Client: The target is an Immunity protein 35 domain-containing protein from Pseudomonadota, possibly a single domain of it: MNVIDLWQAEQVAADYLANLGREIGMPLQLVKRRDLPYGWLFFYNSQAYLQNGEVGAMLAGNAPFVVDAIDGSLHILGTASPVDVYLREYETKRGYSKE

The starting design is a 74-residue minibinder: MKFKSPEDAAEAVLRELKKRMPDATFEGLDRERENFLEALERKLLEEAKTDEERKRAFEEIVRKIYENFLKLKQ

The predicted pose of the binder on its target:
């Protein structure tokens, strides 16, 4: 049974991005969401890049993150491999990938 | 420095960024692709009038994105 729903997960994501944006000195915005059986994967970038086309505000190393529906936790993935590699690692760590 | 299209410019920028930031991905680029191409067209194909201006703009874009990457690493 899931602890949080999508609306709550979007609030978790928004709060994380607000905090990170304050830390790095630029407003951040969600780009896309991928639905997972156990939660949601969020992608983001800077508001200046996304809304105004300020290419110099584009982020690199902006790792996507998972908000887990089962326990409400947020998990930052990585940027050195395709995202599915990190998702498989996360699923193994959590015991979601029962074979 | 000349580019045949915004796509050509995007490939060049991303290639240079990957050299400098091997641990970074641009997984969201396909979702941001229109914005990225439009910005590069403006900066590198329309506003830059000479090869020298284009080279400076290219280098500044790469530098700024790299600086943003460094902010995220701390």
């Amino acid at each position: 049974m899931n602890v949080i729903d999508l609306w709550q997960a979007e609030q978790v994501a928004a709060d994380y991005l607000a905090n990170l944006g304050r830390e790095i000195g630029m407003p951040l915005q969600l780009v896309k969401r991928r639905d997972l059986p156990y939660g949601w994967l969020f992608f983001y970038n800077s508001q200046a890049y996304l809304q105004n086309g300020e290419v110099g505000a584009m982020l690199a190393g902006n790792a996507p993150f998972v908000v887990d529906a089962i326990d409400g936790s947020l998990h930052i993935l990585g940027t050195a491999s395709p995202v599915d590699v990190y998702l498989r690692e996360y699923e193994t760590k959590r015991g979601y990938s029962k074979e | 420095m000349k580019f045949k299209s915004p796509e050509d410019a995007a490939e060049a920028v991303l290639r240079e960024l990957k050299k400098r930031m091997p641990d970074a991905t641009f997984e969201g680029l396909d979702r941001e692709r229109e914005n990225f191409l439009e910005a590069l067209e403006r900066k590198l194909l329309e506003e830059a009038k000479t090869d020298e201006e284009r080279k400076r703009a290219f280098e500044e874009i790469v530098r700024k994105i790299y600086e943003n990457f460094l902010k995220l690493k701390q």

How does it sit on the target?

Consultant: All structures and changes in binding here are computed, not measured. A binder loop runs along target Thr79 to Val83. In the binder's second helix, Glu32 hydrogen bonds to target Asn45, while Phe36, Ala39 and Leu40 gather around target Val55. In the third helix, Asn68 bonds to the target backbone, and Leu72 rests against target Leu20, Ile24, Leu59 and Asn62.

Client: How does the first mutation, E32W, alter the way the binder recognises the target?

Consultant: Predicted recognition worsens. Binder Glu32 lies against target Val31, Tyr49 and Leu50 as well as bonding to Asn45. Tryptophan trades these contacts for one with target Met58 and a bond from its own backbone to Tyr49, apparently a poor exchange.

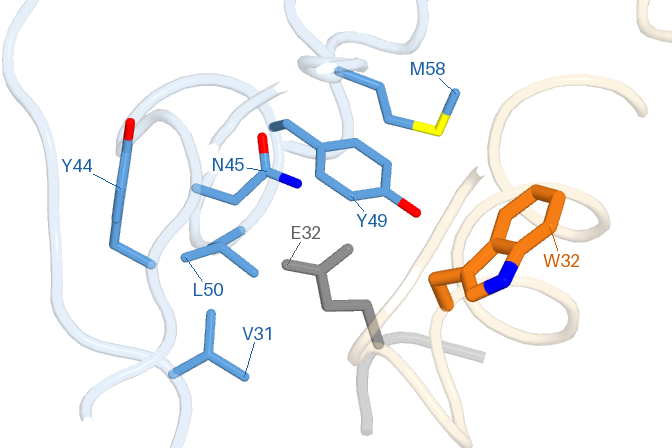
E32W, with the old side chain gray, the new one orange, and target residues including Asn45, Tyr49 and Met58 blue. Here and below, any dashes link polar atoms that lie close in one sampled model; the text goes by what most predictions agree on, which may be fewer bonds.

Client: Would one expect L72W to bind less well than the running best?

Consultant: Yes, far weaker binding is predicted. The variant cannot be placed reliably on the target, so its contacts are unknown. The indole may be too bulky for the mostly hydrophobic patch that holds binder Leu72.

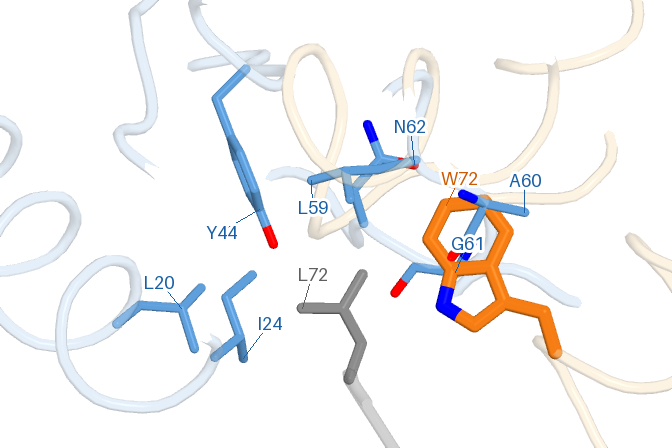
L72W laid onto the earlier design's pose, by target Leu20, Ile24 and Leu59.

Client: Imagine the running best with only R31K, F69V and K71E changed. How would its affinity compare?

Consultant: Predicted affinity is much lower, with no dependable binding geometry. Originally, binder Arg31 meets target Lys32 and Phe43, binder Phe69 covers target Ala60 and Gly61, and binder Lys71 touches target Ile24. Losing a ring or reversing a charge could hurt, but the trial does not separate the mutations.

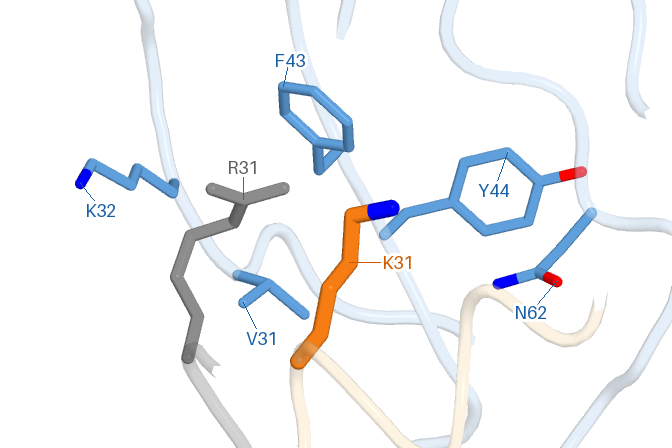
R31K laid onto the earlier design's pose, near target Lys32 and Phe43.

Client: If R31K, E32V and L72Y went in, would the complex be more or less stable?

Consultant: Much less stable, by prediction, and its arrangement is uncertain. Valine cannot reproduce the glutamate's bond to target Asn45, and tyrosine brings a larger, more polar group toward target Leu20 and Ile24. Any of the three mutations might contribute.

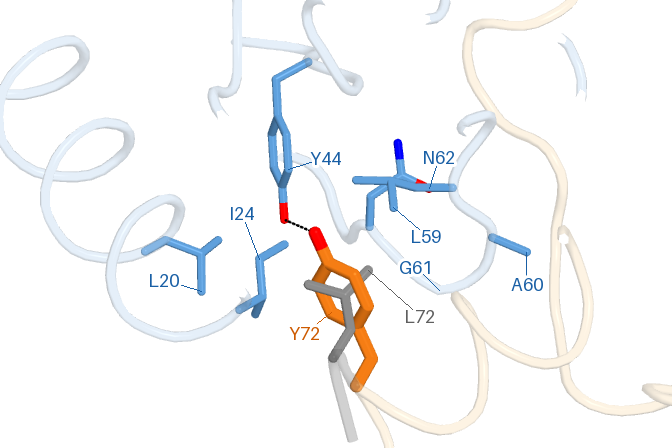
L72Y with target Leu20, Ile24, Leu59 and Asn62.

Client: Does I61W improve affinity?

Consultant: No, predicted affinity drops. Both side chains touch target Val55, but binder Ala39 loses that contact and binder Arg42 loses its bond to the backbone of target Gly53. The large ring may crowd a spot that several binder residues share.

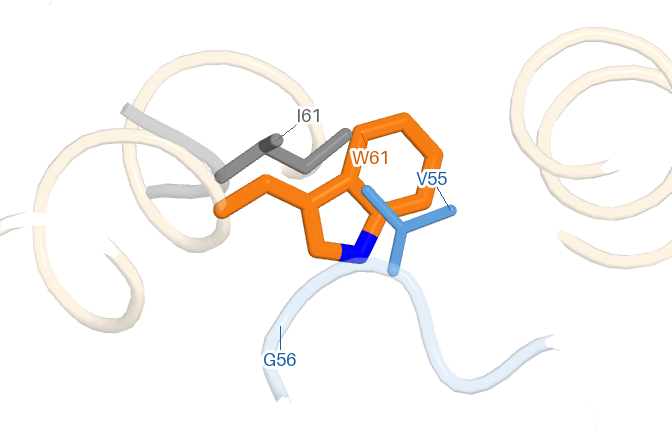
I61W beside target Val55 and Gly56.

Client: What does A39E do to recognition?

Consultant: It worsens in the model. Glutamate keeps alanine's contact with target Val55 and reaches Gly53, but binder Arg42 again loses its backbone partner there. A small, uncharged side chain seems better suited to this nonpolar spot.

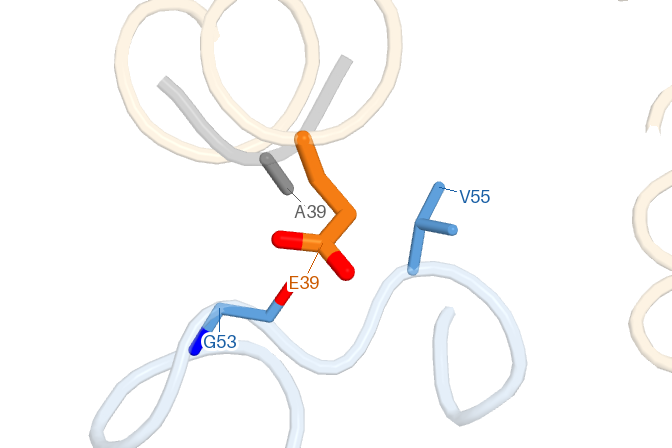
A39E beside target Gly53 and Val55.

Client: Should one expect E32V alone to bind less well?

Consultant: Yes, weaker binding is predicted. Valine still touches target Val31, Tyr49 and Leu50, and its backbone bonds to Tyr49, but the link to Asn45 is gone. Tryptophan loses that link too, which suggests that the glutamate's hydrogen bond matters.

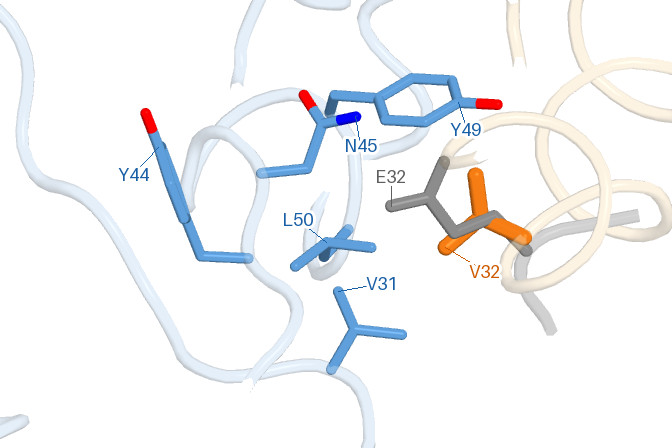
E32V among target Val31, Asn45, Tyr49 and Leu50.

Client: Suppose the only difference is F69Y. How does affinity compare?

Consultant: Predicted affinity is higher, and this becomes the running best. Tyrosine covers target Ala60 and Gly61 just as phenylalanine does, while binder Asn35 gains a bond to the backbone of target Tyr49. The added hydroxyl has no evident partner, so the local contacts do not explain the gain.

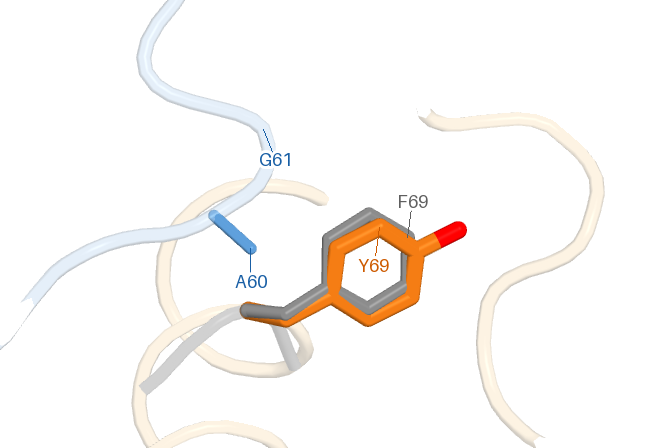
F69Y next to target Ala60 and Gly61.

Client: With Tyr69 carried forward in the binder, would K71Y make the complex more or less stable?

Consultant: Far less stable, as modelled. Tyrosine keeps lysine's contact with target Ile24 and adds a bond to the backbone of Glu23. Elsewhere, binder Glu27 parts from target Pro82, and binder Asn35 loses its new bond. These changes hardly account for so large a drop, though the lost positive charge might matter.

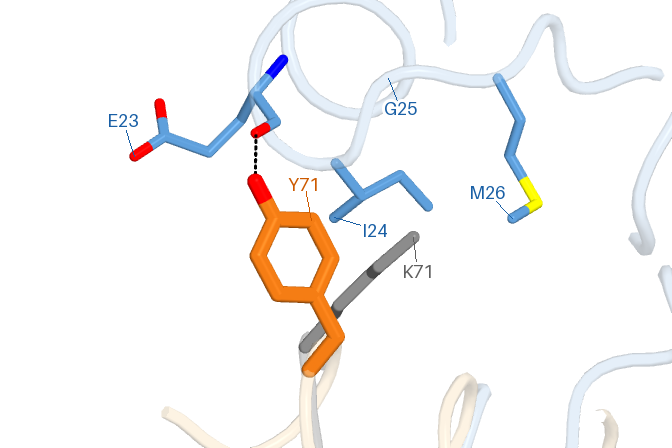
K71Y near target Glu23 and Ile24.

Client: Tell me whether L72F improves affinity.

Consultant: No, computed affinity falls. Phenylalanine retains leucine's partners and adds target Tyr44 and Gly61, but binder Tyr69 loses Gly61 and binder Asn35 loses its bond to target Tyr49. Every variant with an aromatic residue here fares worse, suggesting that leucine's shape fits better.

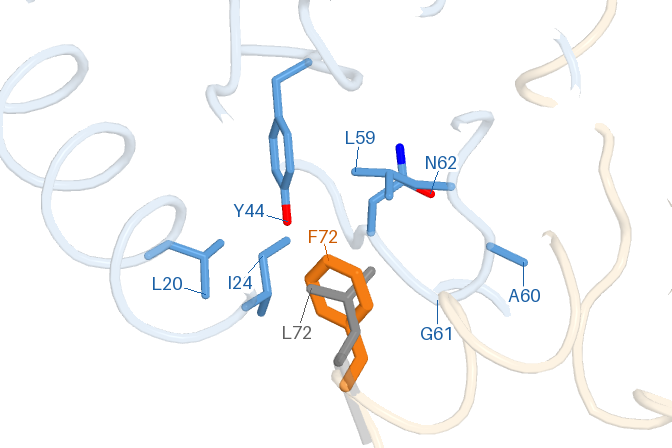
L72F among target Leu20, Ile24, Tyr44 and Gly61.

Client: How do E27I, R31Y and N35L together alter recognition?

Consultant: Predicted recognition improves, and all three join the running best. Binder Ile27 exchanges the glutamate's contacts at target Pro82 and Val83 for Phe43, Pro64 and Thr79. Binder Tyr31 stays against target Lys32 and Phe43, without arginine's positive charge near target Arg34. Binder Leu35 gives up a hydrogen bond but lies on target Tyr49 and Leu50. Better hydrophobic packing and less repulsion are both plausible, though no single mutation can take the credit.

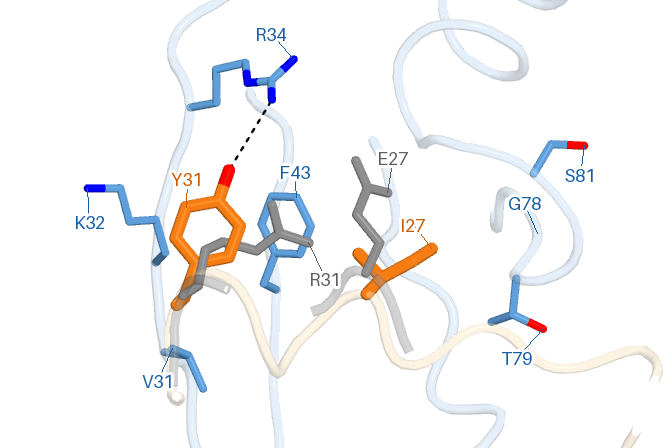
R31Y and E27I with target Lys32, Arg34, Phe43 and Thr79.

Client: Would the variant with T25Y, L35W and Y69H be expected to bind less well than the running best?

Consultant: Yes, weaker binding is predicted. Binder Tyr25 keeps the backbone pairing with target Thr79 while its packing shifts toward Ser81 and Pro82, and binder Trp35 adds target Val31. Binder His69 bonds to the backbone of target Ala60 instead of covering Ala60 and Gly61, and binder Met21 also leaves Ala60. Uncovering that surface may be the cost, but the effects are entangled.

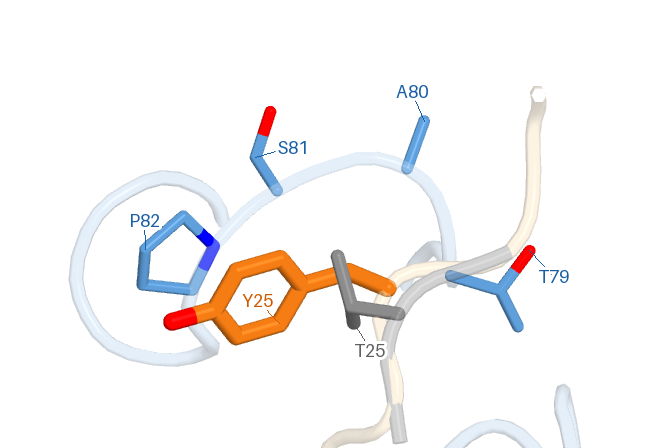
T25Y along target Thr79, Ala80, Ser81 and Pro82.

Client: Picture the running best with D23A, I65M and K71G. Where does its affinity stand?

Consultant: Much lower, by prediction. Binder position 23 only grazes target Thr79 and Ala80 either way, and methionine keeps isoleucine's contact with target Met58. Glycine largely gives up lysine's contact with target Ile24 and could loosen the binder's helix, although this trial cannot single it out.

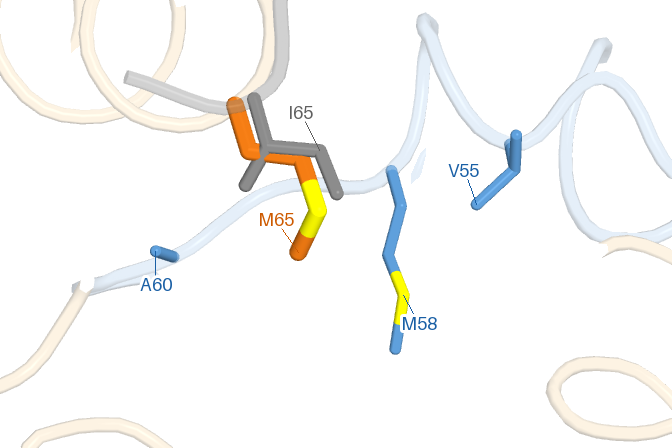
I65M near target Val55, Met58 and Ala60.

Client: If Y31E went in, would the complex gain or lose stability?

Consultant: It is predicted to be about equally stable, so the running best keeps Tyr31. The ring rests on target Lys32 and Phe43, whereas glutamate only brushes Val31 and Lys32. Either that packing contributes little, or a negative charge near target Lys32 and Arg34 makes up for it.

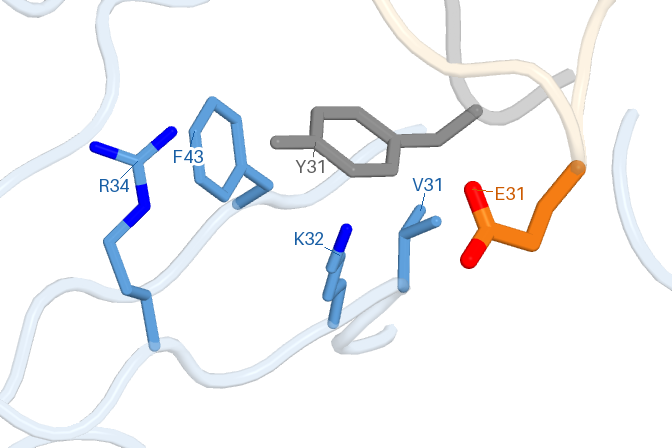
Y31E with target Val31, Lys32, Arg34 and Phe43.

Client: Does K64L raise affinity?

Consultant: No, predicted affinity is steady, and binder Lys64 stays. Both side chains lie against target Gly56, so the contact probably needs only a stretch of hydrocarbon, which either supplies.

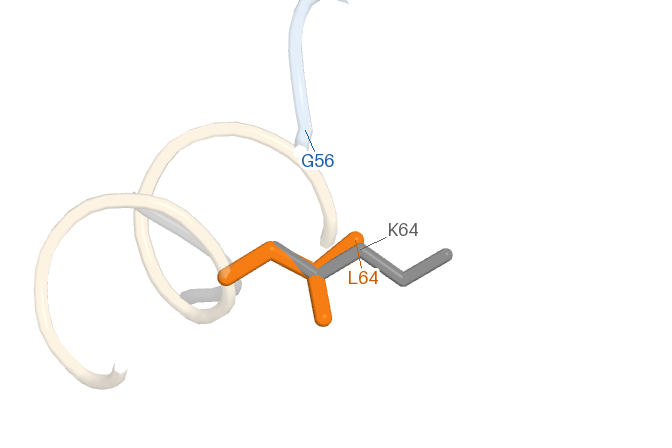
K64L beside target Gly56.

Client: How does A24V affect recognition?

Consultant: Modelled recognition improves, and Val24 enters the running best. Alanine skims target Gly61 and Thr79, and valine adds only a faint touch on Ala60. Nearby, however, the backbone of binder Asp23 gains bonds to target Thr79 and Ala80, and binder Phe26 reaches target Met58. The branched side chain may help indirectly by steadying the loop.

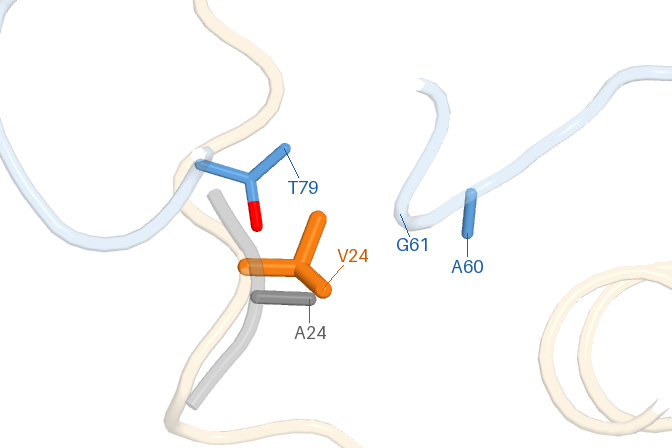
A24V near target Ala60, Gly61 and Thr79.

Client: Would F36N be expected to bind less well than that design?

Consultant: Yes, weaker binding is predicted. Binder Phe36 covers target Val55 and Met58, while asparagine offers only a bond from its backbone to target Tyr49. The binder loop also loses hydrogen bonds to target Thr79 and Ala80. A small polar group seems a poor substitute on this hydrophobic surface.

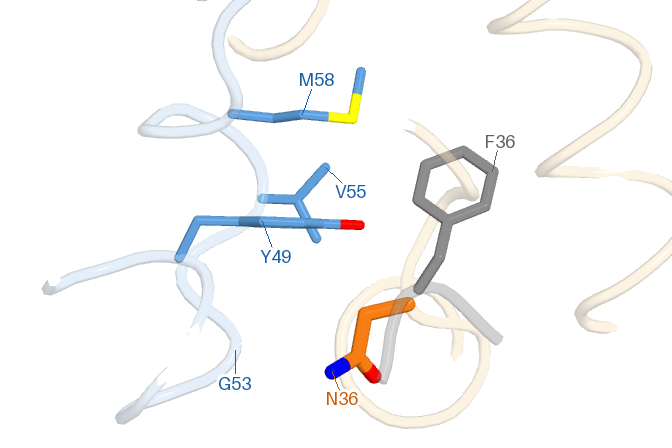
F36N with target Tyr49, Val55 and Met58.

Client: Imagine L40P as the only change. How would affinity compare?

Consultant: Predicted affinity is far lower, and no trustworthy placement emerges. Binder Leu40 meets target Val55 from within the second helix. Proline lacks the backbone hydrogen that a helix uses for bonding, so it probably distorts this whole stretch.

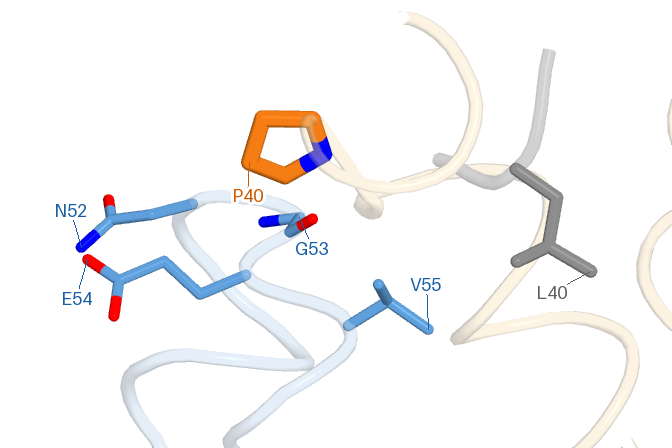
L40P laid onto the earlier design's pose, near target Gly53 and Val55.

Client: Would Y31M, K43L and I65F leave the complex more or less stable?

Consultant: Much less stable in the prediction. Binder Met31 loses the ring's contacts with target Lys32 and Phe43, and binder position 43 remains at the fringe of target Val55. Binder Phe65 spreads beyond target Met58 to Leu59 and Ala60, while binder Phe26, Ile27 and Glu32 lose target Met58, Val83 and Leu50, respectively. Crowding by the new ring is possible, but the trial does not isolate it.

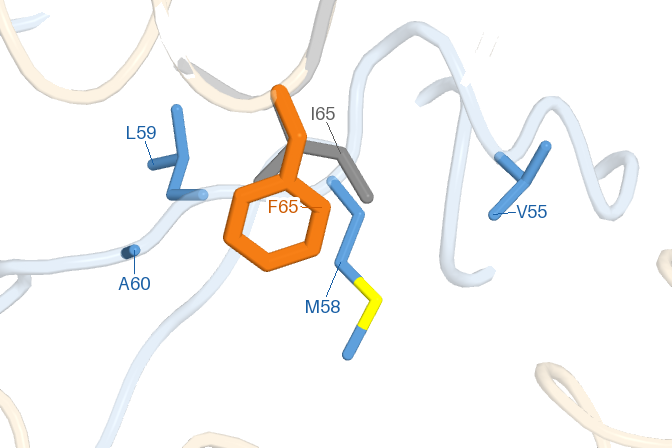
I65F among target Val55, Met58, Leu59 and Ala60.

Client: Which design is best overall?

Consultant: The one carrying A24V, E27I, R31Y, N35L and F69Y, which has a confidently modelled interface and is predicted to bind far better than the start: MKFKSPEDAAEAVLRELKKRMPDVTFIGLDYERELFLEALERKLLEEAKTDEERKRAFEEIVRKIYENYLKLKQ

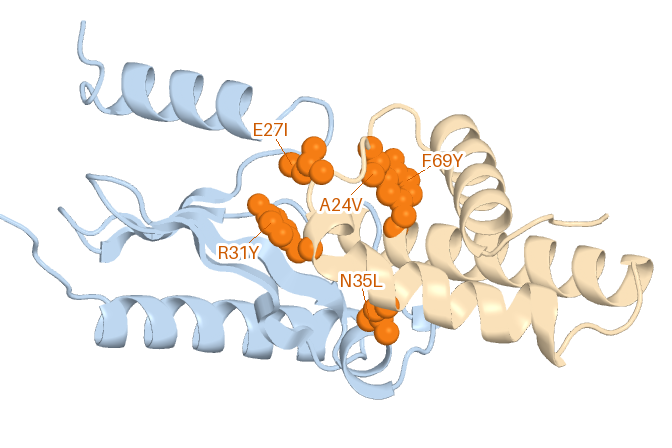
The final complex, with the target pale blue, the binder pale orange, and side chains that differ from the start as orange spheres.

Client: What does this target want from a binder?

Consultant: The predictions favor hydrophobic side chains of closely matched size. Binder Phe36, Ala39, Leu40, Ile61 and Ile65 surround target Val55 and Met58, binder Leu72 fits against target Leu20, Ile24 and Leu59, and binder Tyr69 covers target Ala60. Binder Ile27, Tyr31 and Leu35 are favored as a group.

Among polar contacts, they favor binder Glu32 bonding to target Asn45, and a loop containing binder Val24 whose backbone pairs with target Thr79 and Ala80. Binder Arg42 and Asn68 also bond to the target backbone, though no trial varies them.

In the binder, position 31 tolerates glutamate and 64 tolerates leucine, while Lys71 is best kept. The predictions argue against aromatic rings at 72, tryptophan at 61, glutamate at 39, asparagine at 36, hydrophobic replacements at 32 and proline at 40.